User: The target is a SpoVT-AbrB domain-containing protein from Faecalibacterium.

Target sequence: MEKKFNIVVGEDGTVKLPDAVLEKLEVKPGEEVRFEVDDNFYAVRLLSRIEAERLDYLNWMHNKHCPSIEEMIAESRKQATQNIVISRILDGMPAEKIAEDYEVSLDYVKQLAHQLKMDIEEAKAKARKETESS

Starting minibinder: GPSDEEKEEAIQKLESLLKDADATAEEFKEVFSVLEDNFDELKSVLRSALRNAKLSDDPTYQYNFHKQLLKFLEADPGAKERLLKTS

A model of the two together, with the target as the first chain:
Amino acid sequence: MEKKFNIVVGEDGTVKLPDAVLEKLEVKPGEEVRFEVDDNFYAVRLLSRIEAERLDYLNWMHNKHCPSIEEMIAESRKQATQNIVISRILDGMPAEKIAEDYEVSLDYVKQLAHQLKMDIEEAKAKARKETESS
Amino acid sequence: GPSDEEKEEAIQKLESLLKDADATAEEFKEVFSVLEDNFDELKSVLRSALRNAKLSDDPTYQYNFHKQLLKFLEADPGAKERLLKTS
């Protein structure tokens, strides 16, 4: 029924959730909720722990099956490799050394460096736009 | 078989070894031998360790963690096969 609530933020940064919200979320005092923030807005939604876990499962199912532990390891290792390579690019390490040290192809390193350069240029353009608007 | 206390100590040792770049294959085999009949618990620990590594904000730790995890899985190929076959 009610979609809008005006609530007071306490001096310690706390808020009291309306009883209707707690009932809708099916959350009891002492239970955890996930607070998700949209970068375009400061706060978007509050999820019960069960709904948050269900959404994580549904996002995983988008990849067509429940991951085995071997699949989790492979995906986690892929992400860790990408993160360290990006870190070393930002440190100024030559691409050839990165490829050798982290056992990845030079083309992979160059592609990440290119994407990172594009992301940095986009961030610079956004910052300049904000300065011109003030 | 091993007591609940011995299993808990082995789990804590595994978590420590996964953070230790100098950990040896023999140290991993010792942990694996204690947990041999408890693959559901081992899977749960590994899933938690993977989640914690992903949530860390340290790329060097994340990379080294995965090198150590590979070392663990290679230390006992038969145990690795049994781990992957159980859901």

Reply: All structures and outcomes here are computed predictions, with no binding measurements behind them.

User: The first step is L46M/L50M in the binder's third helix, where Leu46 rests against target Ile69, and Leu50 against target Met72 and Ile73. True or false: this costs some binding.

Reply: True, binding is predicted to fall, so the starting design remains the incumbent, the best so far. The variant cannot be placed reliably, leaving its contacts unknown. Flexible methionine may fit this hydrophobic patch less well at one or both positions.

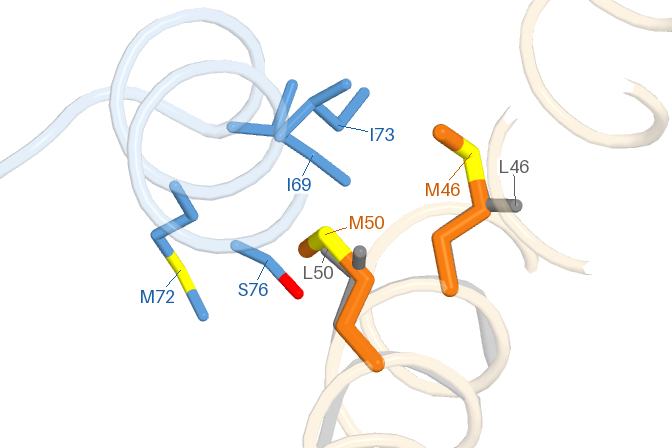
L46M/L50M laid onto the earlier pose by target Ile69, Met72 and Ile73, with old side chains gray, new ones orange and target residues blue. Throughout, dashed lines are the polar contacts of just the one model drawn; a bond that most other predictions lack is treated as absent in the text.

User: Binder His66, in helix 4, hydrogen-bonds to target Ser76 and lies against it and Arg77. What does H66F do to the strength of the complex?

Reply: It weakens the predicted complex, and no trustworthy arrangement emerges. Phenylalanine keeps a ring but cannot supply that hydrogen bond, a plausible cause.

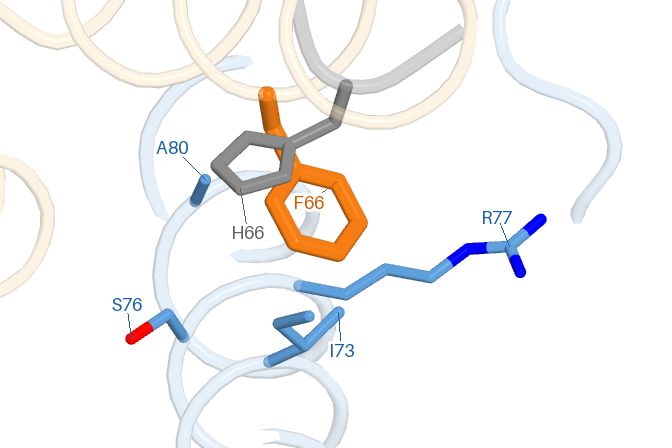
H66F beside target Ser76 and Arg77.

User: Binder Pro59, in helix 4, meets target Asn83, Ile84 and Ser87, while binder Leu46 meets target Ile69. How would L46M/P59V fare?

Reply: Likely on par with the incumbent, which stays. Val59 keeps target Asn83 and Ile84, Met46 has no lasting contact, and binder Lys43 picks up target Ile69. This hints that L50M was the trouble earlier, though neither step isolates it.

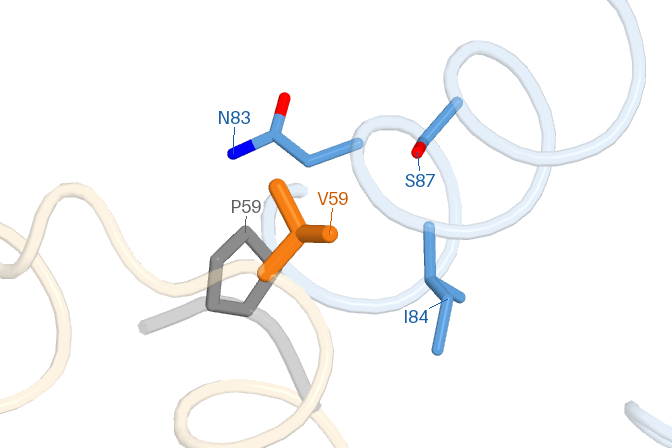
P59V beside target Asn83, Ile84 and Ser87.

User: Binder Leu50 sits on target Met72 and Ile73, while Asn52, on the same binder helix, has no regular partner. Does L50I/N52Y strengthen the hold?

Reply: Yes, predicted binding strengthens, and this becomes the incumbent. Ile50 keeps both partners, and Tyr52 grazes target Asp38, Phe41, Ala43 and Arg45. A snugger aliphatic fit or the added aromatic surface could be responsible.

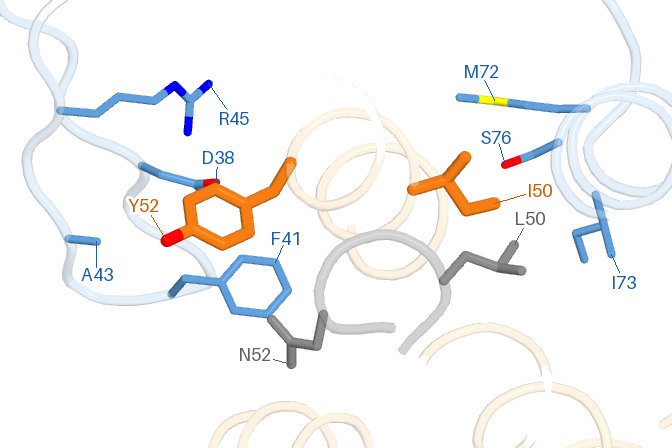
L50I/N52Y among target Asp38, Phe41, Arg45, Met72 and Ile73.

User: Binder Gln12, in helix 1, leans on target Tyr42 and hydrogen-bonds to it. Following Q12M, how does the binder compare?

Reply: It is predicted to bind comparably, so Gln12 stays. Met12 still touches target Tyr42 without the hydrogen bond. New contacts, from binder Tyr52 to target Glu36 and binder Leu70 to target Arg77, may compensate.

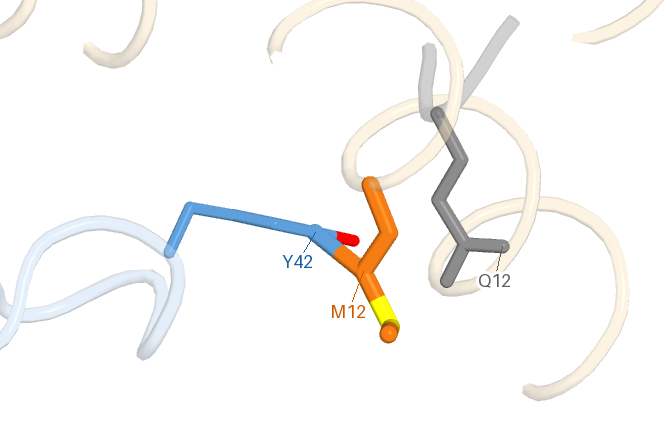
Q12M beside target Tyr42.

User: Binder Lys54, in helix 3, makes no consistent contact. What would you expect from K54M, if anything?

Reply: Stronger binding is predicted, and the edit is carried forward. Met54 settles against target Leu58 and Ser76, suggesting that an uncharged chain buries more easily here. Binder Glu8 also gains target Tyr42, and binder Ile11 and Val45 gain target Phe41.

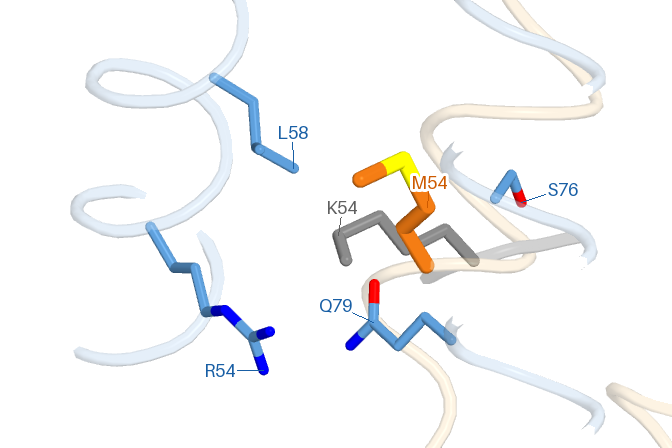
K54M near target Arg54, Leu58, Ser76 and Gln79.

User: In helix 3, binder Val45 touches target Asn40 and Phe41, and binder Ile50 covers target Met72 and Ile73. True or false: V45L/I50E costs binding.

Reply: True, and the predicted loss is large. Leu45 keeps the same neighbours, while Glu50 retains target Met72 but trades Ile73 for a hydrogen bond to target Ser76. Binder His66 loses its own bond to that serine. A charge in the hydrophobic patch is the likelier culprit, though the edits are not separated.

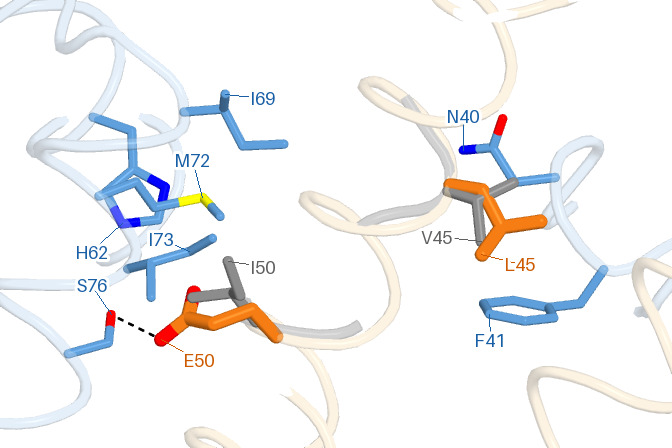
V45L/I50E with target Asn40, Phe41, Met72, Ile73 and Ser76.

User: Binder Ser48, in helix 3, hydrogen-bonds to target Asp38. What does S48F do to the complex?

Reply: Nothing notable to its predicted strength, so the incumbent stands. The binder shifts, with Phe48 lying against target Ile50, Glu53, Arg54 and Tyr57, while binder helix 1 loses contacts with target Phe41 and Tyr42. Gains and losses may cancel.

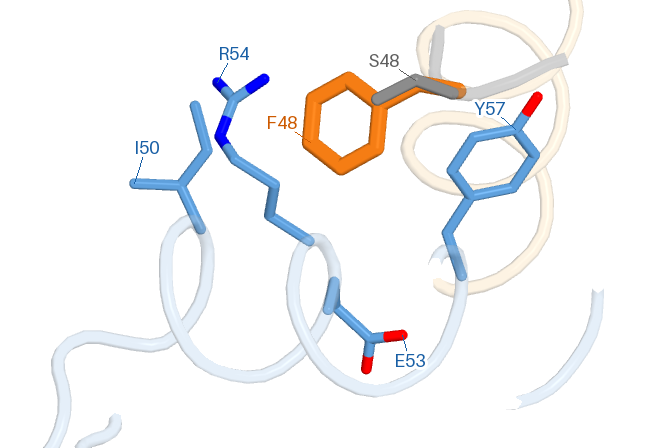
S48F by target Ile50, Glu53, Arg54 and Tyr57, with the old binder laid onto the new pose.

User: Binder Glu8, in helix 1, touches target Tyr42. Binder Arg51, in helix 3, contacts target Leu55, His62 and Met72 and hydrogen-bonds to target Asn59 and His62. How would E8Q/R51I fare?

Reply: Likely worse than the incumbent. Gln8 keeps target Tyr42, and Ile51 keeps target Leu55 and Met72, but both of the arginine's hydrogen bonds disappear. That could explain the decline, although this step alone cannot assign blame.

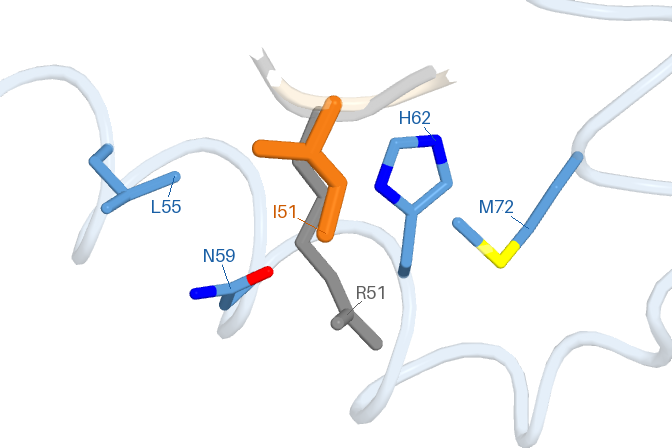
R51I among target Leu55, Asn59, His62 and Met72.

User: Binder Ile50 rests on target Met72 and Ile73. Does I50W strengthen the hold?

Reply: No, predicted binding gets far weaker, and the binder has no dependable placement. Tryptophan is hydrophobic but probably too bulky for this site.

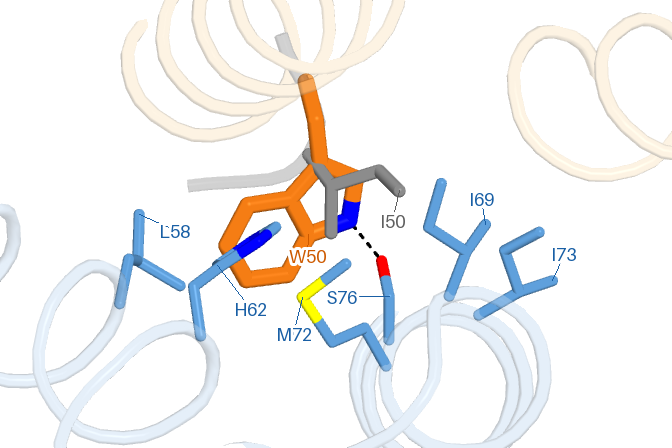
I50W near target Ile69, Met72, Ile73 and Ser76.

User: Binder Leu55, in helix 3, lies against the target's Arg54 and Leu55. Following L55A, how does the binder compare?

Reply: It is predicted to bind better and becomes the incumbent. Ala55 keeps both partners, and binder Asp57 gains a salt bridge to target Arg54. The smaller side chain may give those charges room to meet.

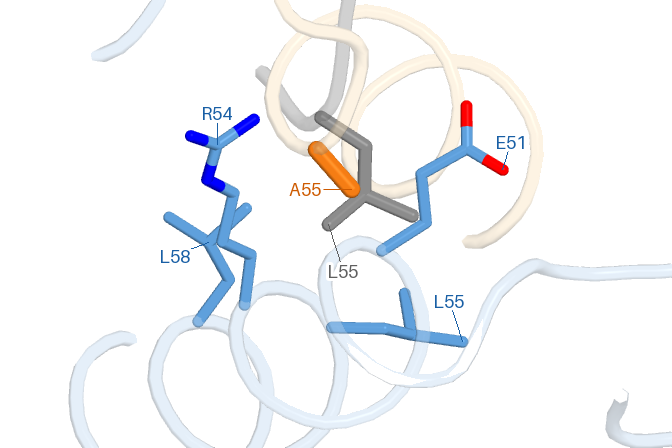
L55A beside target Glu51, Arg54, Leu55 and Leu58.

User: Binder Glu41, in helix 3, has no stable partner, and binder Ile50 still covers target Met72 and Ile73. What would you expect from E41S/I50F?

Reply: Much weaker binding is predicted. Ser41 only brushes target Asn40. Phe50 keeps both neighbours, but binder Arg51 loses target Met72. Crowding by the ring would agree with the tryptophan result, though E41S may contribute.

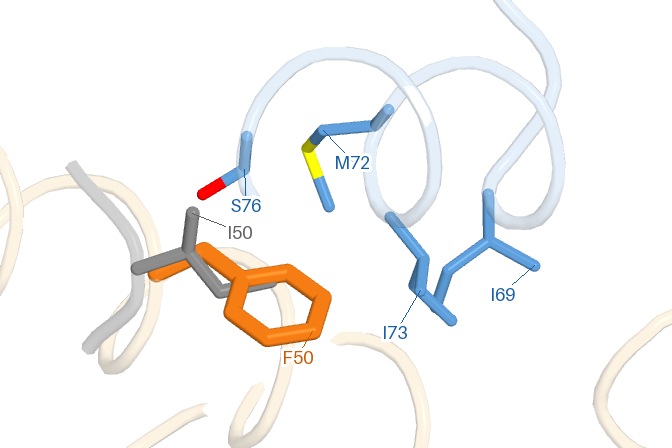
I50F beside target Ile69, Met72, Ile73 and Ser76.

User: Binder Glu8 leans on target Tyr42. True or false: E8Q alone costs binding.

Reply: False; predicted binding is retained, and the incumbent stays. Gln8 makes the same contact, so the charge seems dispensable. This points to R51I as the harmful half of the earlier pair.

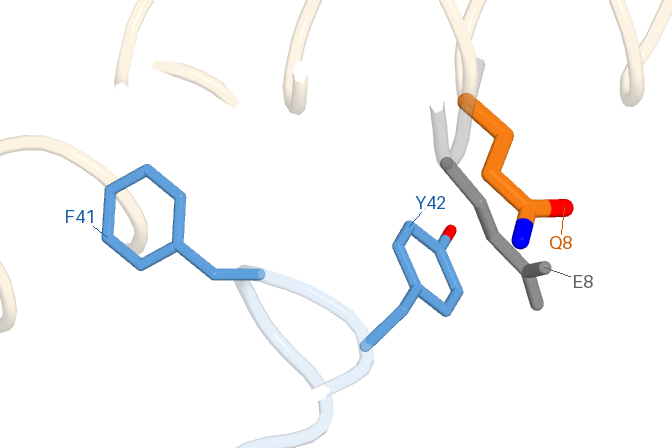
E8Q beside target Phe41 and Tyr42.

User: Binder Tyr63, in helix 4, sits against target Ile84 and Tyr102, and binder Leu83, in helix 5, skims target Ile69. What does Y63W/L83K do to the complex?

Reply: It weakens predicted binding. Trp63 adds target Thr81, and Lys83 grazes target Glu70, but the binder moves and its first helix loses contacts with target Tyr42 and Arg45. The larger ring may force that movement, though either edit could be responsible.

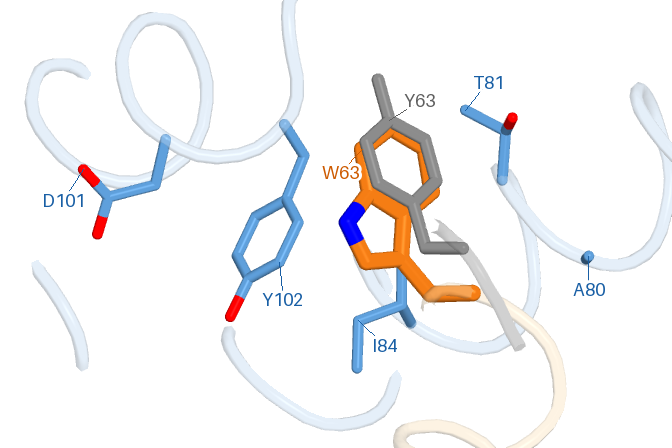
Y63W among target Thr81, Ile84 and Tyr102.

User: Binder Leu46 now touches target Ile69 only lightly. How would L46Y fare?

Reply: Likely far worse than the incumbent. Tyr46 makes fuller contact with that isoleucine, yet binder Glu8 and Ile11 lose target Tyr42, and binder Glu15 loses its salt bridge to target Arg45. A rigid ring may disturb the binder's seating where flexible methionine seemed tolerable.

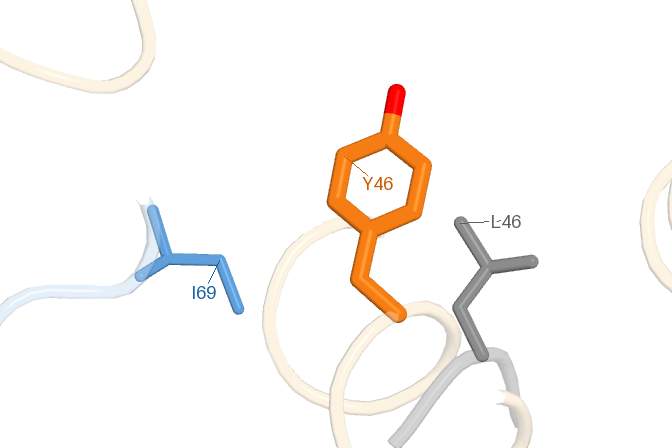
L46Y beside target Ile69.

User: Binder Glu15, in helix 1, pairs with target Arg45 but lies near the like charge of target Asp38. Does E15D strengthen the hold?

Reply: No, predicted binding stays roughly where it was, and Glu15 is kept. Asp15 preserves the salt bridge, so either acid appears able to reach.

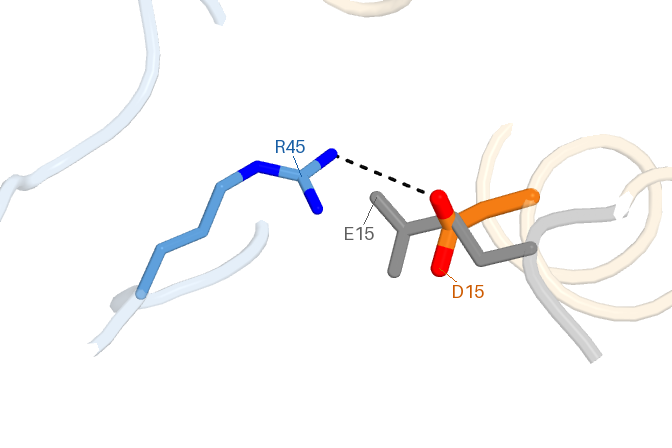
E15D beside target Arg45.

User: Binder Asp4, in helix 1, has no persistent contact, and Ser87, at the binder's tail, brushes target Ser68. Following D4N/S87N, how does the binder compare?

Reply: It is predicted to bind comparably, so the incumbent stays. Asn4 remains unengaged and Asn87 just reaches target Ser68, suggesting both are peripheral. A new hydrogen bond from binder Ala55's backbone to target Arg54 brings no evident benefit.

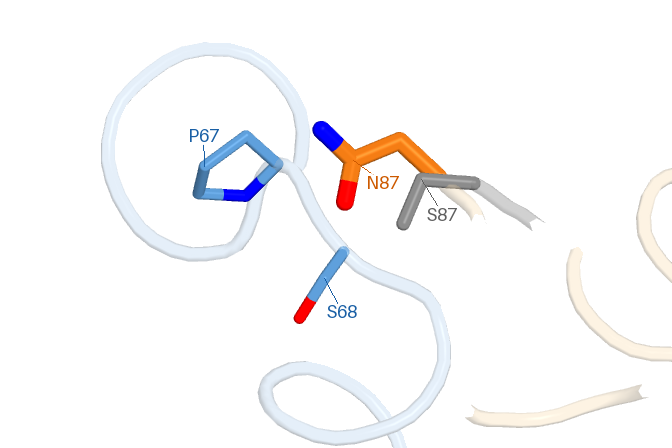
S87N near target Pro67 and Ser68.

User: Which design is best overall?

Reply: The one carrying L50I/N52Y/K54M/L55A. It is predicted to bind far better than the start, with a confidently modelled interface.

Final sequence: GPSDEEKEEAIQKLESLLKDADATAEEFKEVFSVLEDNFDELKSVLRSAIRYAMASDDPTYQYNFHKQLLKFLEADPGAKERLLKTS

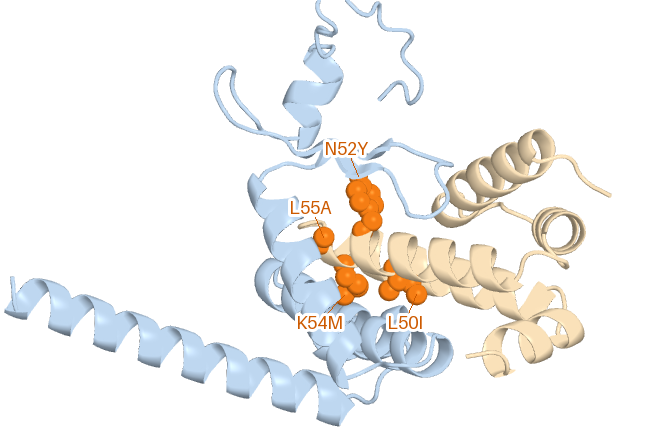
The final complex, with the target pale blue, the binder pale orange and side chains that differ from the start as orange spheres.

User: What does this target want from a binder?

Reply: The predictions favor a third helix with closely fitted side chains. That means a branched aliphatic residue at binder position 50 for target Met72 and Ile73, and arginine at 51 to hydrogen-bond with target Asn59 and His62. Methionine suits binder position 54, ending up against target Ser76, Gln79 and Ala80, and a small residue at 55 accompanies the salt bridge from binder Asp57 to target Arg54. Binder Tyr52 rests on target Arg45 and Leu47, though its separate value is untested.

On helix 4, they favor keeping binder His66 with its hydrogen bond to target Ser76, and probably binder Tyr63 against target Ile84 and Tyr102. Helix 1 contributes packing against target Tyr42 and an acid at binder position 15 for target Arg45, and it tolerates modest edits.

They disfavor aromatic bulk at binder positions 46 and 50 and phenylalanine at 66. Paired edits also argue against a negative charge at binder position 50 and against giving up the polar tip of binder Arg51.